# Substitutions in a minibinder against an HK97 gp10 family phage protein

The surface covered by this binder joined an exposed β-strand edge, a largely hydrophobic stretch of helices and a positively charged loop. It belonged to an HK97 gp10 family phage protein from unclassified Caudoviricetes. All structures and binding effects described here were computed, not measured.

Target sequence: MAKFETSGLDKMMATLQDVDVLDEATIKEMMDAAGEILVAEIKKRVAQSGFATEDYVKSIKATKIKRNKYDEPYIQVTSVGKNKHGVRRATVLFVLNYGRRPEYGKISGTYFWTKGSKAAESQVDKELEDILTKKLKERGLL

Starting binder, 65 residues: MLKIYILVSFNFLPKEVFEVSGSEEDFYYLMEKFSKENGFYINPKASSEELIEMFEEFQDEFDDF

The two are predicted to dock like this:
Amino acid sequence: MAKFETSGLDKMMATLQDVDVLDEATIKEMMDAAGEILVAEIKKRVAQSGFATEDYVKSIKATKIKRNKYDEPYIQVTSVGKNKHGVRRATVLFVLNYGRRPEYGKISGTYFWTKGSKAAESQVDKELEDILTKKLKERGLL
Amino acid sequence: MLKIYILVSFNFLPKEVFEVSGSEEDFYYLMEKFSKENGFYINPKASSEELIEMFEEFQDEFDDF
């Protein structure tokens, strides 16, 4: 499982905790925006990977907001469902992203998923900052 | 402190990765690459079964089933 965390958001949240601007509606807006950006970039990278069928590109989705066992909100951007052979599409993409041992004649991974996640980081950070800045202005804090 | 997470994940099944990898050596290669990218420790003496259990436990923290 790959985990994407933005350091810019963590720093901004620490700064803003005393003013309580992160209500449920704001968290939802931020999560929806981040998910949309990530889904678009991951779909692009899957399509460019040489493994792309329309089936795999279409399978890339963001989940609804969930809570972990510590009551912390999260979303997942992942591949959903199974291919025609009954294997999870996410498992196939995992194997193709990382590859197999090249020293024994196997093909190394192309890291299309990893690169897609990294390519989206600055866009996500900017969008989240824009949302928080707007909320701060609405509350007269800027 | 409020924390939020955005997870870009494969949502794979560790047992399924083992089955499709074709060998224990390829399974370790894949899980080592994943672990290095994501900052997980892999005990080099762990069996494939122990690694599967470890990754299933990590996924349970964040999985939506």

The binder's strand paired with target P73 to V77, its following loop and first two helices surrounded target F94 and Y98, and its D26 reached target R101 and K106. Each round modified the best design so far, called the reference. Substitutions always refer to the binder.

## Round 1: Y5H and K33R

Our model suggested that Y5H with K33R enhanced recognition of the target. On the strand, histidine kept tyrosine's backbone pairing and packing against target Y74, and added a hydrogen bond to target E72. In the second helix, arginine stayed against target Y98 and gained a hydrogen bond to target Y111. Either bond may have helped, although the pose also shifted. This variant became the reference.

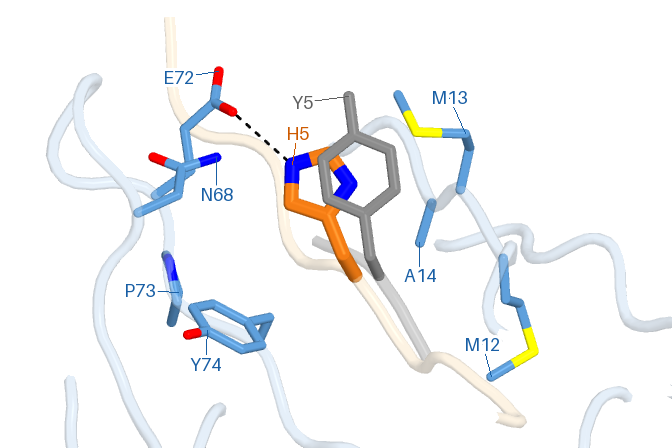
Y5H near target E72, P73 and Y74, with the old side chain gray, the new one orange and target residues blue. These views use one predicted model apiece and draw its polar contacts as dashes; the description keeps to bonds found in a majority of the models.

## Round 2: E16D, L30Y and D64Y

Carrying E16D, L30Y and D64Y, the modelled complex appeared less stable than the reference. In the first helix, glutamate had hydrogen-bonded to target T91 and the R88 backbone, whereas the shorter aspartate only grazed them. Y30 gained contact with target F94 and a hydrogen bond to the G99 backbone, while Y64 lost its hold on target K64. The losses presumably outweighed the gains, and the variant was dropped.

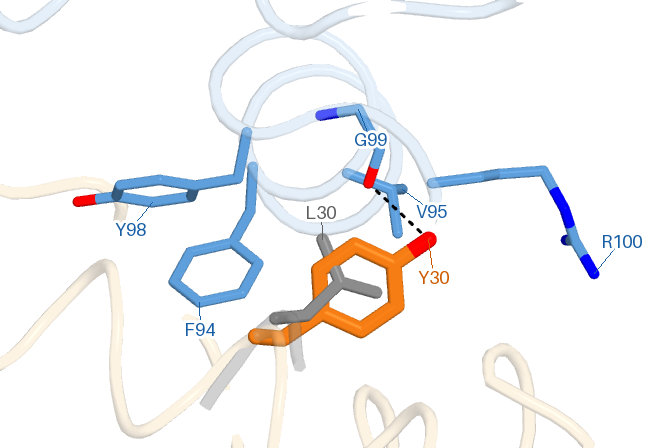
L30Y beside target F94, V95, Y98 and G99.

## Round 3: V8L and F58Y

For the V8L and F58Y variant, predicted binding remained about the same. The larger leucine reached from the strand to target M13, I42 and V77 but left L38, and Y58 in the third helix met target L9. Contacts near the binder's C-terminus disappeared, perhaps offsetting the added packing. The reference stayed.

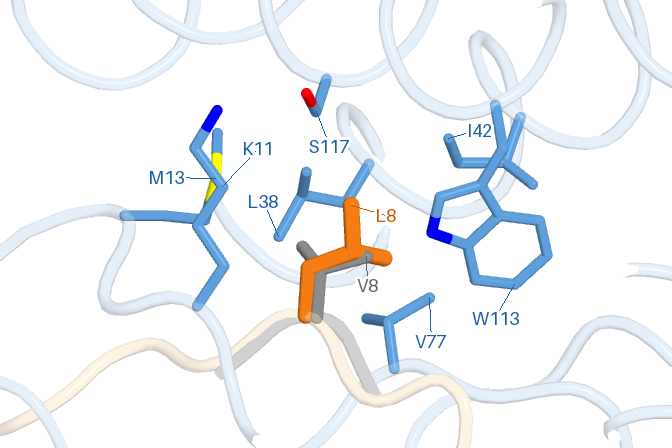
V8L among target M13, L38, I42, V77 and W113.

## Round 4: F12L and F58L

With F12L and F58L, the predicted interface was about as good as the reference's. In the binder's loop, leucine retained contact with target F94 but lost T91, so an aromatic ring seemed dispensable there. Position 58 went from brushing target R88 to having no lasting contact. Neither substitution was kept.

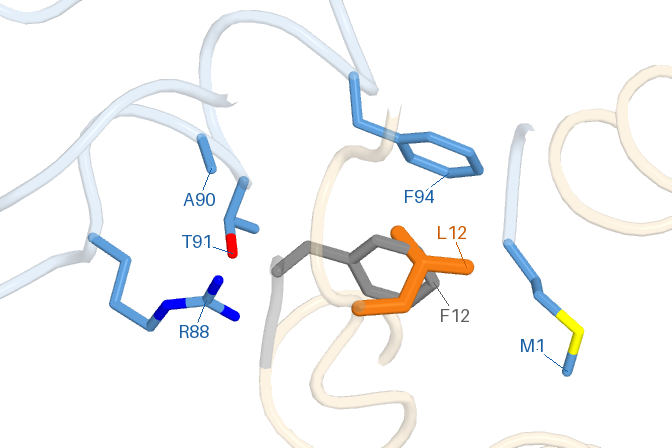
F12L near target T91 and F94.

## Round 5: F10W, E16M and Y29K

With F10W, E16M and Y29K, the binder was expected to bind far less tightly. The variant could not be placed reliably and was discarded. Tryptophan may have crowded the patch around target L93, F94 and W113, methionine could not reproduce glutamate's hydrogen bonds, and lysine put a positive charge where tyrosine had lain against target R100 and R101. Their individual effects could not be separated.

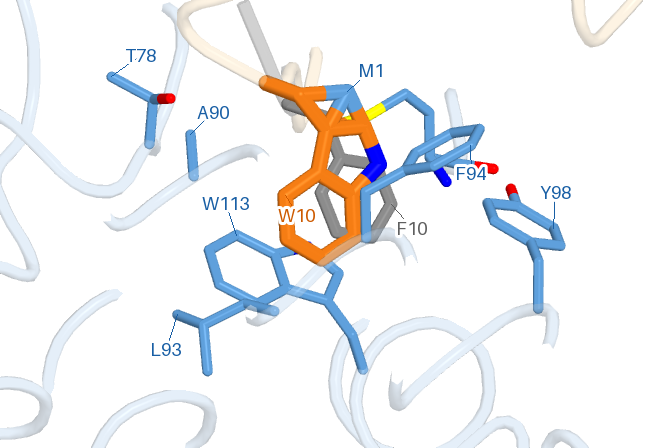
F10W near target L93, F94 and W113.

## Round 6: S21W and D26Y

The S21W and D26Y variant, built from the reference, was predicted to be a much weaker binder. It had no dependable pose and was dropped. Tyrosine removed the charge behind D26's salt bridges with target R101 and K106, a plausible cause. Tryptophan also added bulk where the S21 backbone had bonded to target R100.

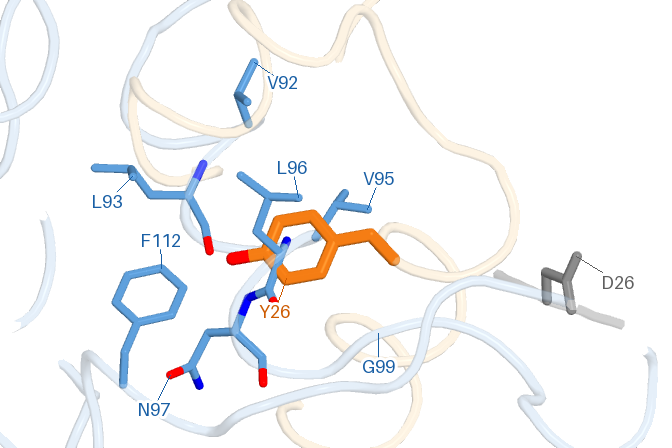
D26Y laid onto the earlier design's pose, with target V95, N97 and G99.

## Round 7: E16D and E37K

Our model suggested that E16D with E37K severely hindered recognition, leaving the pose uncertain. E37, in the second helix, had hydrogen-bonded to target Y98 and T114, and a lysine side chain cannot accept such bonds. Shortening E16 may have weakened a second polar anchor. The reference was retained.

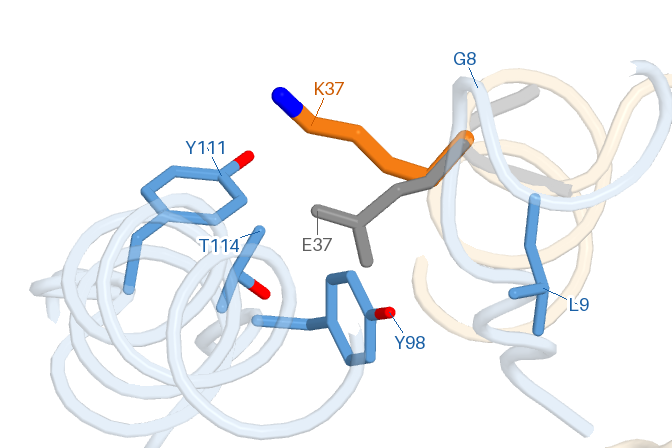
E37K near target Y98, Y111 and T114.

## Round 8: H5V and N11L

Carrying H5V and N11L, the predicted complex appeared far less stable than the reference, with no trustworthy pose. Valine could not supply histidine's hydrogen bond to target E72. Leucine made a polar loop position hydrophobic where the binder's backbone had bonded to target R88. Either could have been responsible, and both were discarded.

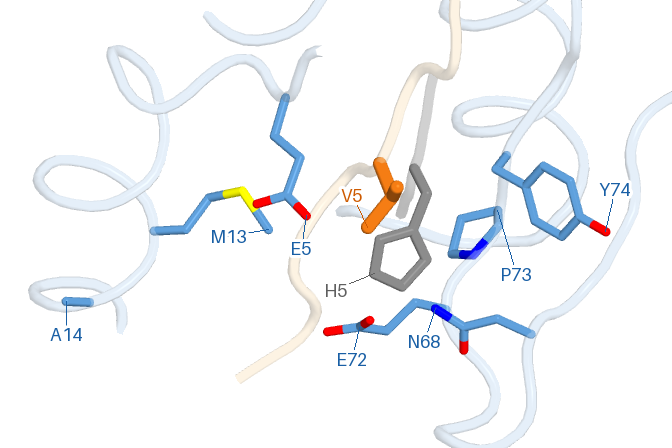
H5V near target E72, P73 and Y74.

## Round 9: F10M

For the F10M variant, binding to the target probably improved. In the loop after the strand, phenylalanine had touched target L9, L93, F94, N97 and W113, while methionine touched only F94 and W113. The shorter list did not explain the gain, though a flexible side chain may have fitted more easily than a rigid ring. Elsewhere, binder D26 gained a hydrogen bond to the target R101 backbone. F10M entered the reference.

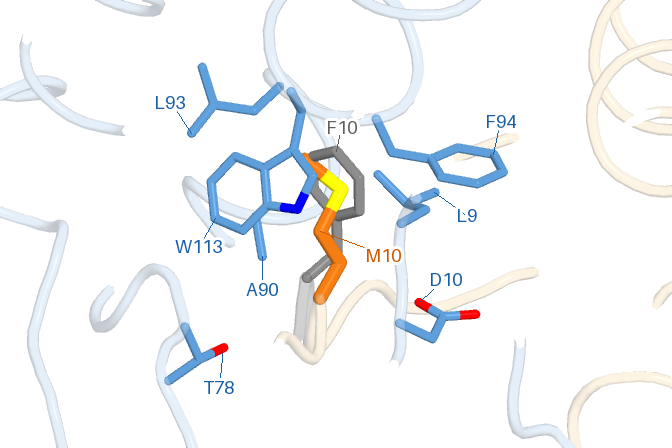
F10M near target L93, F94 and W113.

## Round 10: H5A, V8L and M31L

With H5A, V8L and M31L, the predicted interface was worse than the reference's. Alanine preserved strand pairing but gave up the hydrogen bond to target E72 and packing against Y74. L31, in the second helix, lost methionine's contact with target F94. Broader packing by L8 apparently did not compensate, and the variant was set aside.

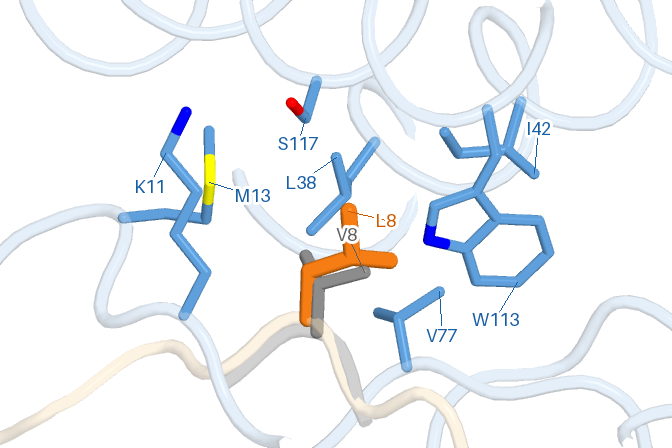
V8L among target M13, L38, I42 and S117.

## Round 11: V8T

With V8T, the binder was expected to bind about as tightly as the reference. Threonine, shaped like valine but polar, kept the backbone pairing with target K11 and contact with L38, while exchanging W113 for M13. The position seemed tolerant of modest change, and valine stayed.

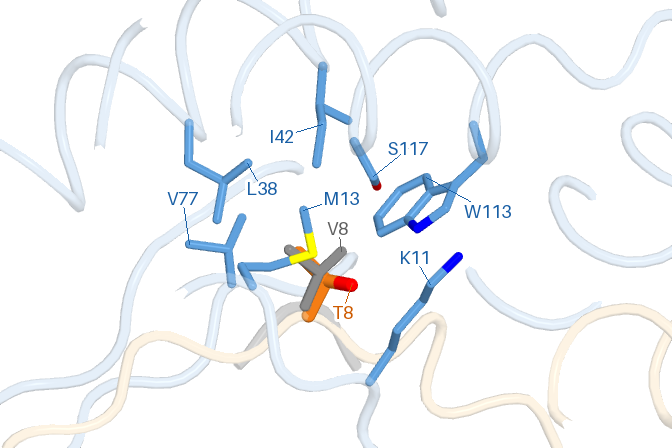
V8T near target K11, M13, L38 and W113.

## Round 12: F34L, N38S and E61W

The F34L, N38S and E61W variant was predicted to be a weaker binder than the reference. In the second helix, leucine still touched target F94 and Y98 but lost phenylalanine's reach to F4, L9 and D10. Positions 38 and 61 went from marginal contacts to no persistent ones, making the lost ring the likeliest explanation, though unproven. None was carried forward.

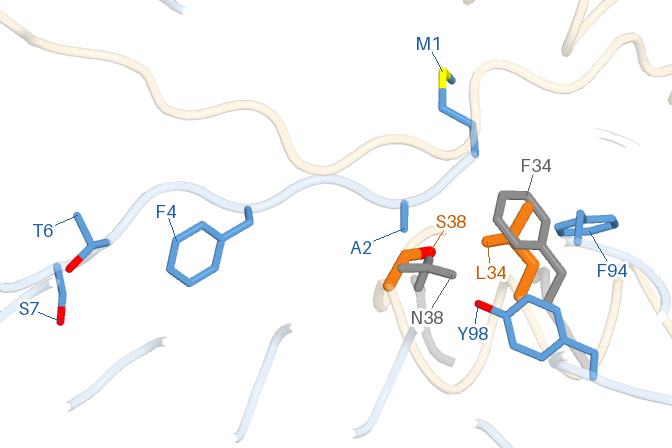
F34L and N38S with target F4, T6, F94 and Y98.

## Round 13: E16F

Our model suggested that E16F alone greatly hindered recognition. No reliable pose emerged, and glutamate was retained. A phenyl ring could not replace the hydrogen bonds to target T91 and the R88 backbone. Together with the aspartate and methionine variants, this suggested a need for both glutamate's length and its carboxylate.

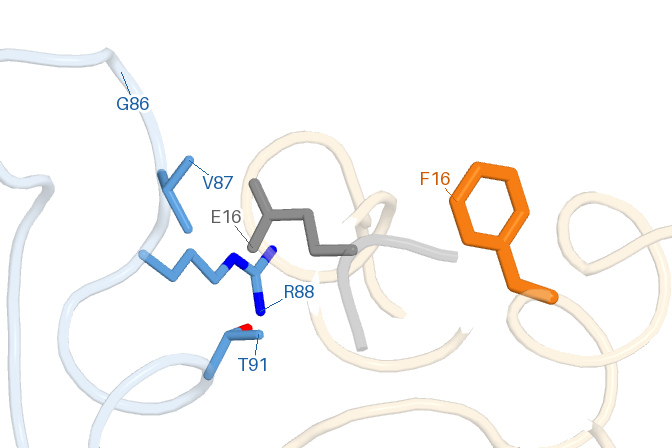
E16F laid onto the earlier design's pose, near target V87, R88 and T91.

## Round 14: S9T and L30I

Carrying S9T and L30I, the modelled complex appeared more stable than the reference. Threonine kept serine's backbone bonds to target V77 and T78, and its β-branched shape generally suits strands. Isoleucine stayed against target V95 and R100 while trading Y98 and G99 for F94. Binder N11 also swapped a hydrogen bond with target R88 for one with T78. Neither substitution was tested alone, and both entered the reference.

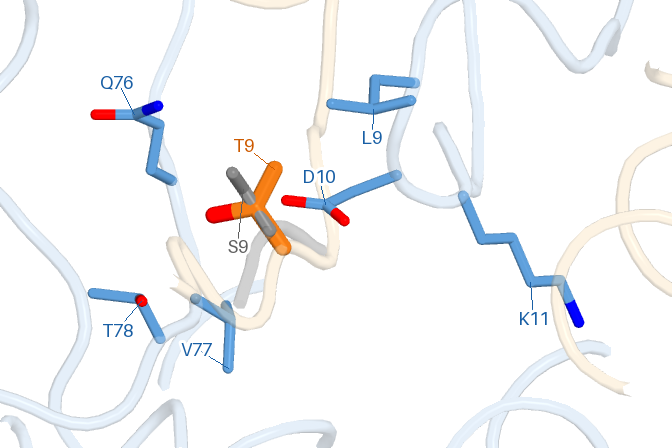
S9T beside target Q76, V77 and T78.

## Round 15: Y29S

For the Y29S variant, binding probably deteriorated. From the second helix, tyrosine had covered target G99, R100 and R101, whereas serine reached only R101. A broad side chain seemed useful against this loop, and tyrosine stayed.

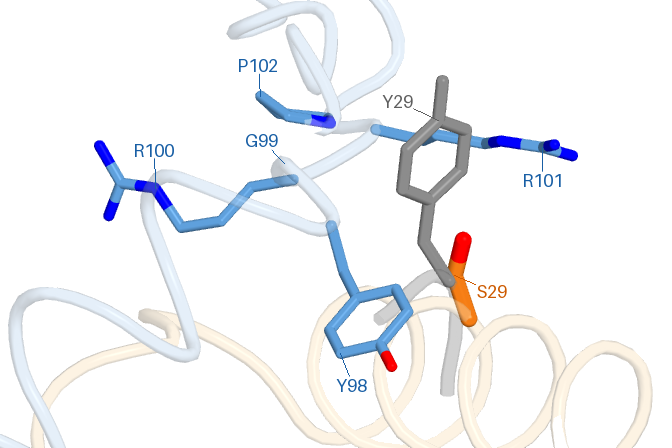
Y29S beside target G99, R100 and R101.

## Round 16: D26K, M31Q and F58H

With D26K, M31Q and F58H, the predicted interface was far worse than the reference's, and the binder's placement was unresolved. Lysine reversed the charge that had paired with target R101, while glutamine put a polar group where methionine had touched target F94. F58 had lacked a stable target contact, so the first two seemed likelier causes. All were dropped.

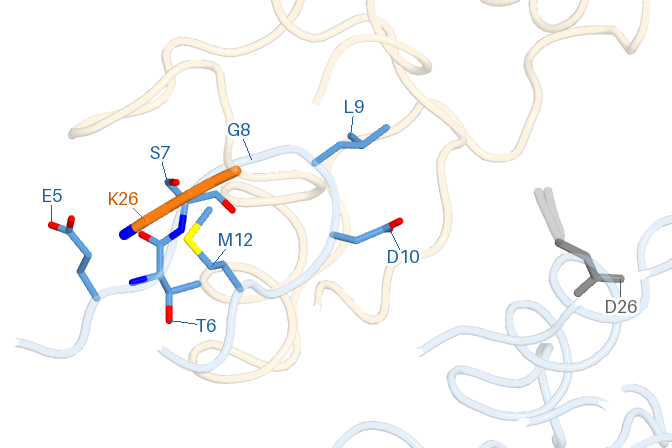
D26K laid onto the earlier design's pose, with target G8, L9 and D10.

## Round 17: L2F, N11D and V20I

With L2F, N11D and V20I, the binder was expected to bind more tightly. Near the N-terminus, leucine had only skimmed the target, while phenylalanine settled against target I27 and P73. In the first helix, isoleucine added target V92 to the V95 contact. D11 kept asparagine's bonds and gained one to target Q76, despite the nearby like charge of target D10. All three were kept, with their separate contributions unknown.

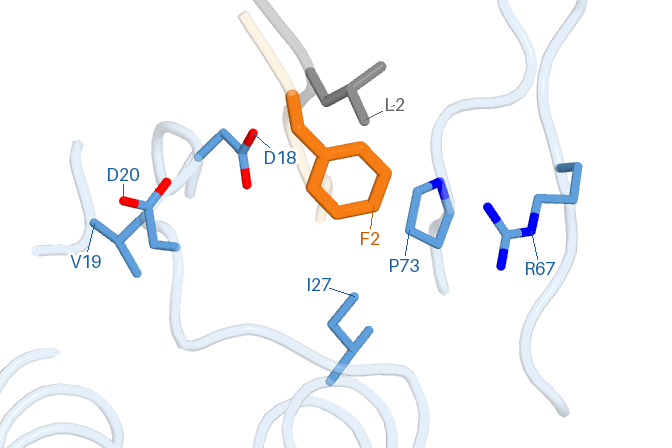
L2F near target I27 and P73.

## The resulting design

The round 17 variant was the best overall, with a confidently modelled interface and much better predicted binding than the start. It carried L2F, Y5H, S9T, F10M, N11D, V20I, L30I and K33R.

Final sequence: MFKIHILVTMDFLPKEVFEISGSEEDFYYIMERFSKENGFYINPKASSEELIEMFEEFQDEFDDF

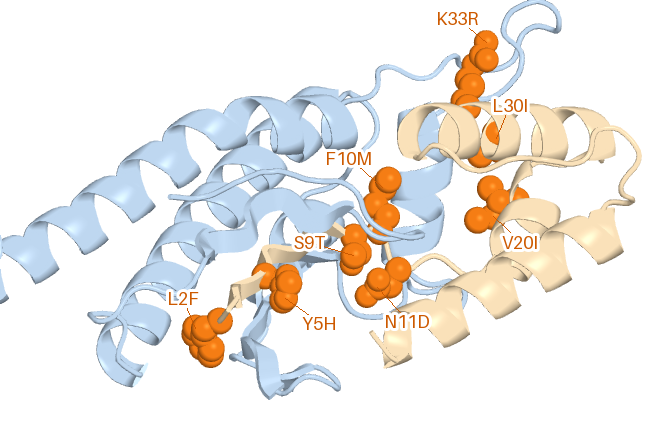
The final complex, with the target pale blue, the binder pale orange and side chains that differ from the start as orange spheres.

## What this target wants from a binder

The predictions favored a binder strand paired with target P73 to V77, with histidine at binder position 5 bonding to target E72 and small polar residues at 9 and 11 near target Q76 and T78. Around target F94 and V95, they favored hydrophobic side chains: methionine over phenylalanine at 10, supported by binder I20, I30, M31 and F34. Binder positions 8 and 12 tolerated modest changes.

They also favored three acidic anchors: binder E16 at target R88 and T91, D26 at target R101 and K106, and E37 at target Y98 and T114, with binder Y29 covering the basic loop. The clearest things to avoid, each tested alone, were phenylalanine at 16 and serine at 29. Evidence from combined substitutions also argued against shortening E16, removing or reversing the charges at 26 and 37, placing tryptophan at 10, and losing the ring at 5 or 34.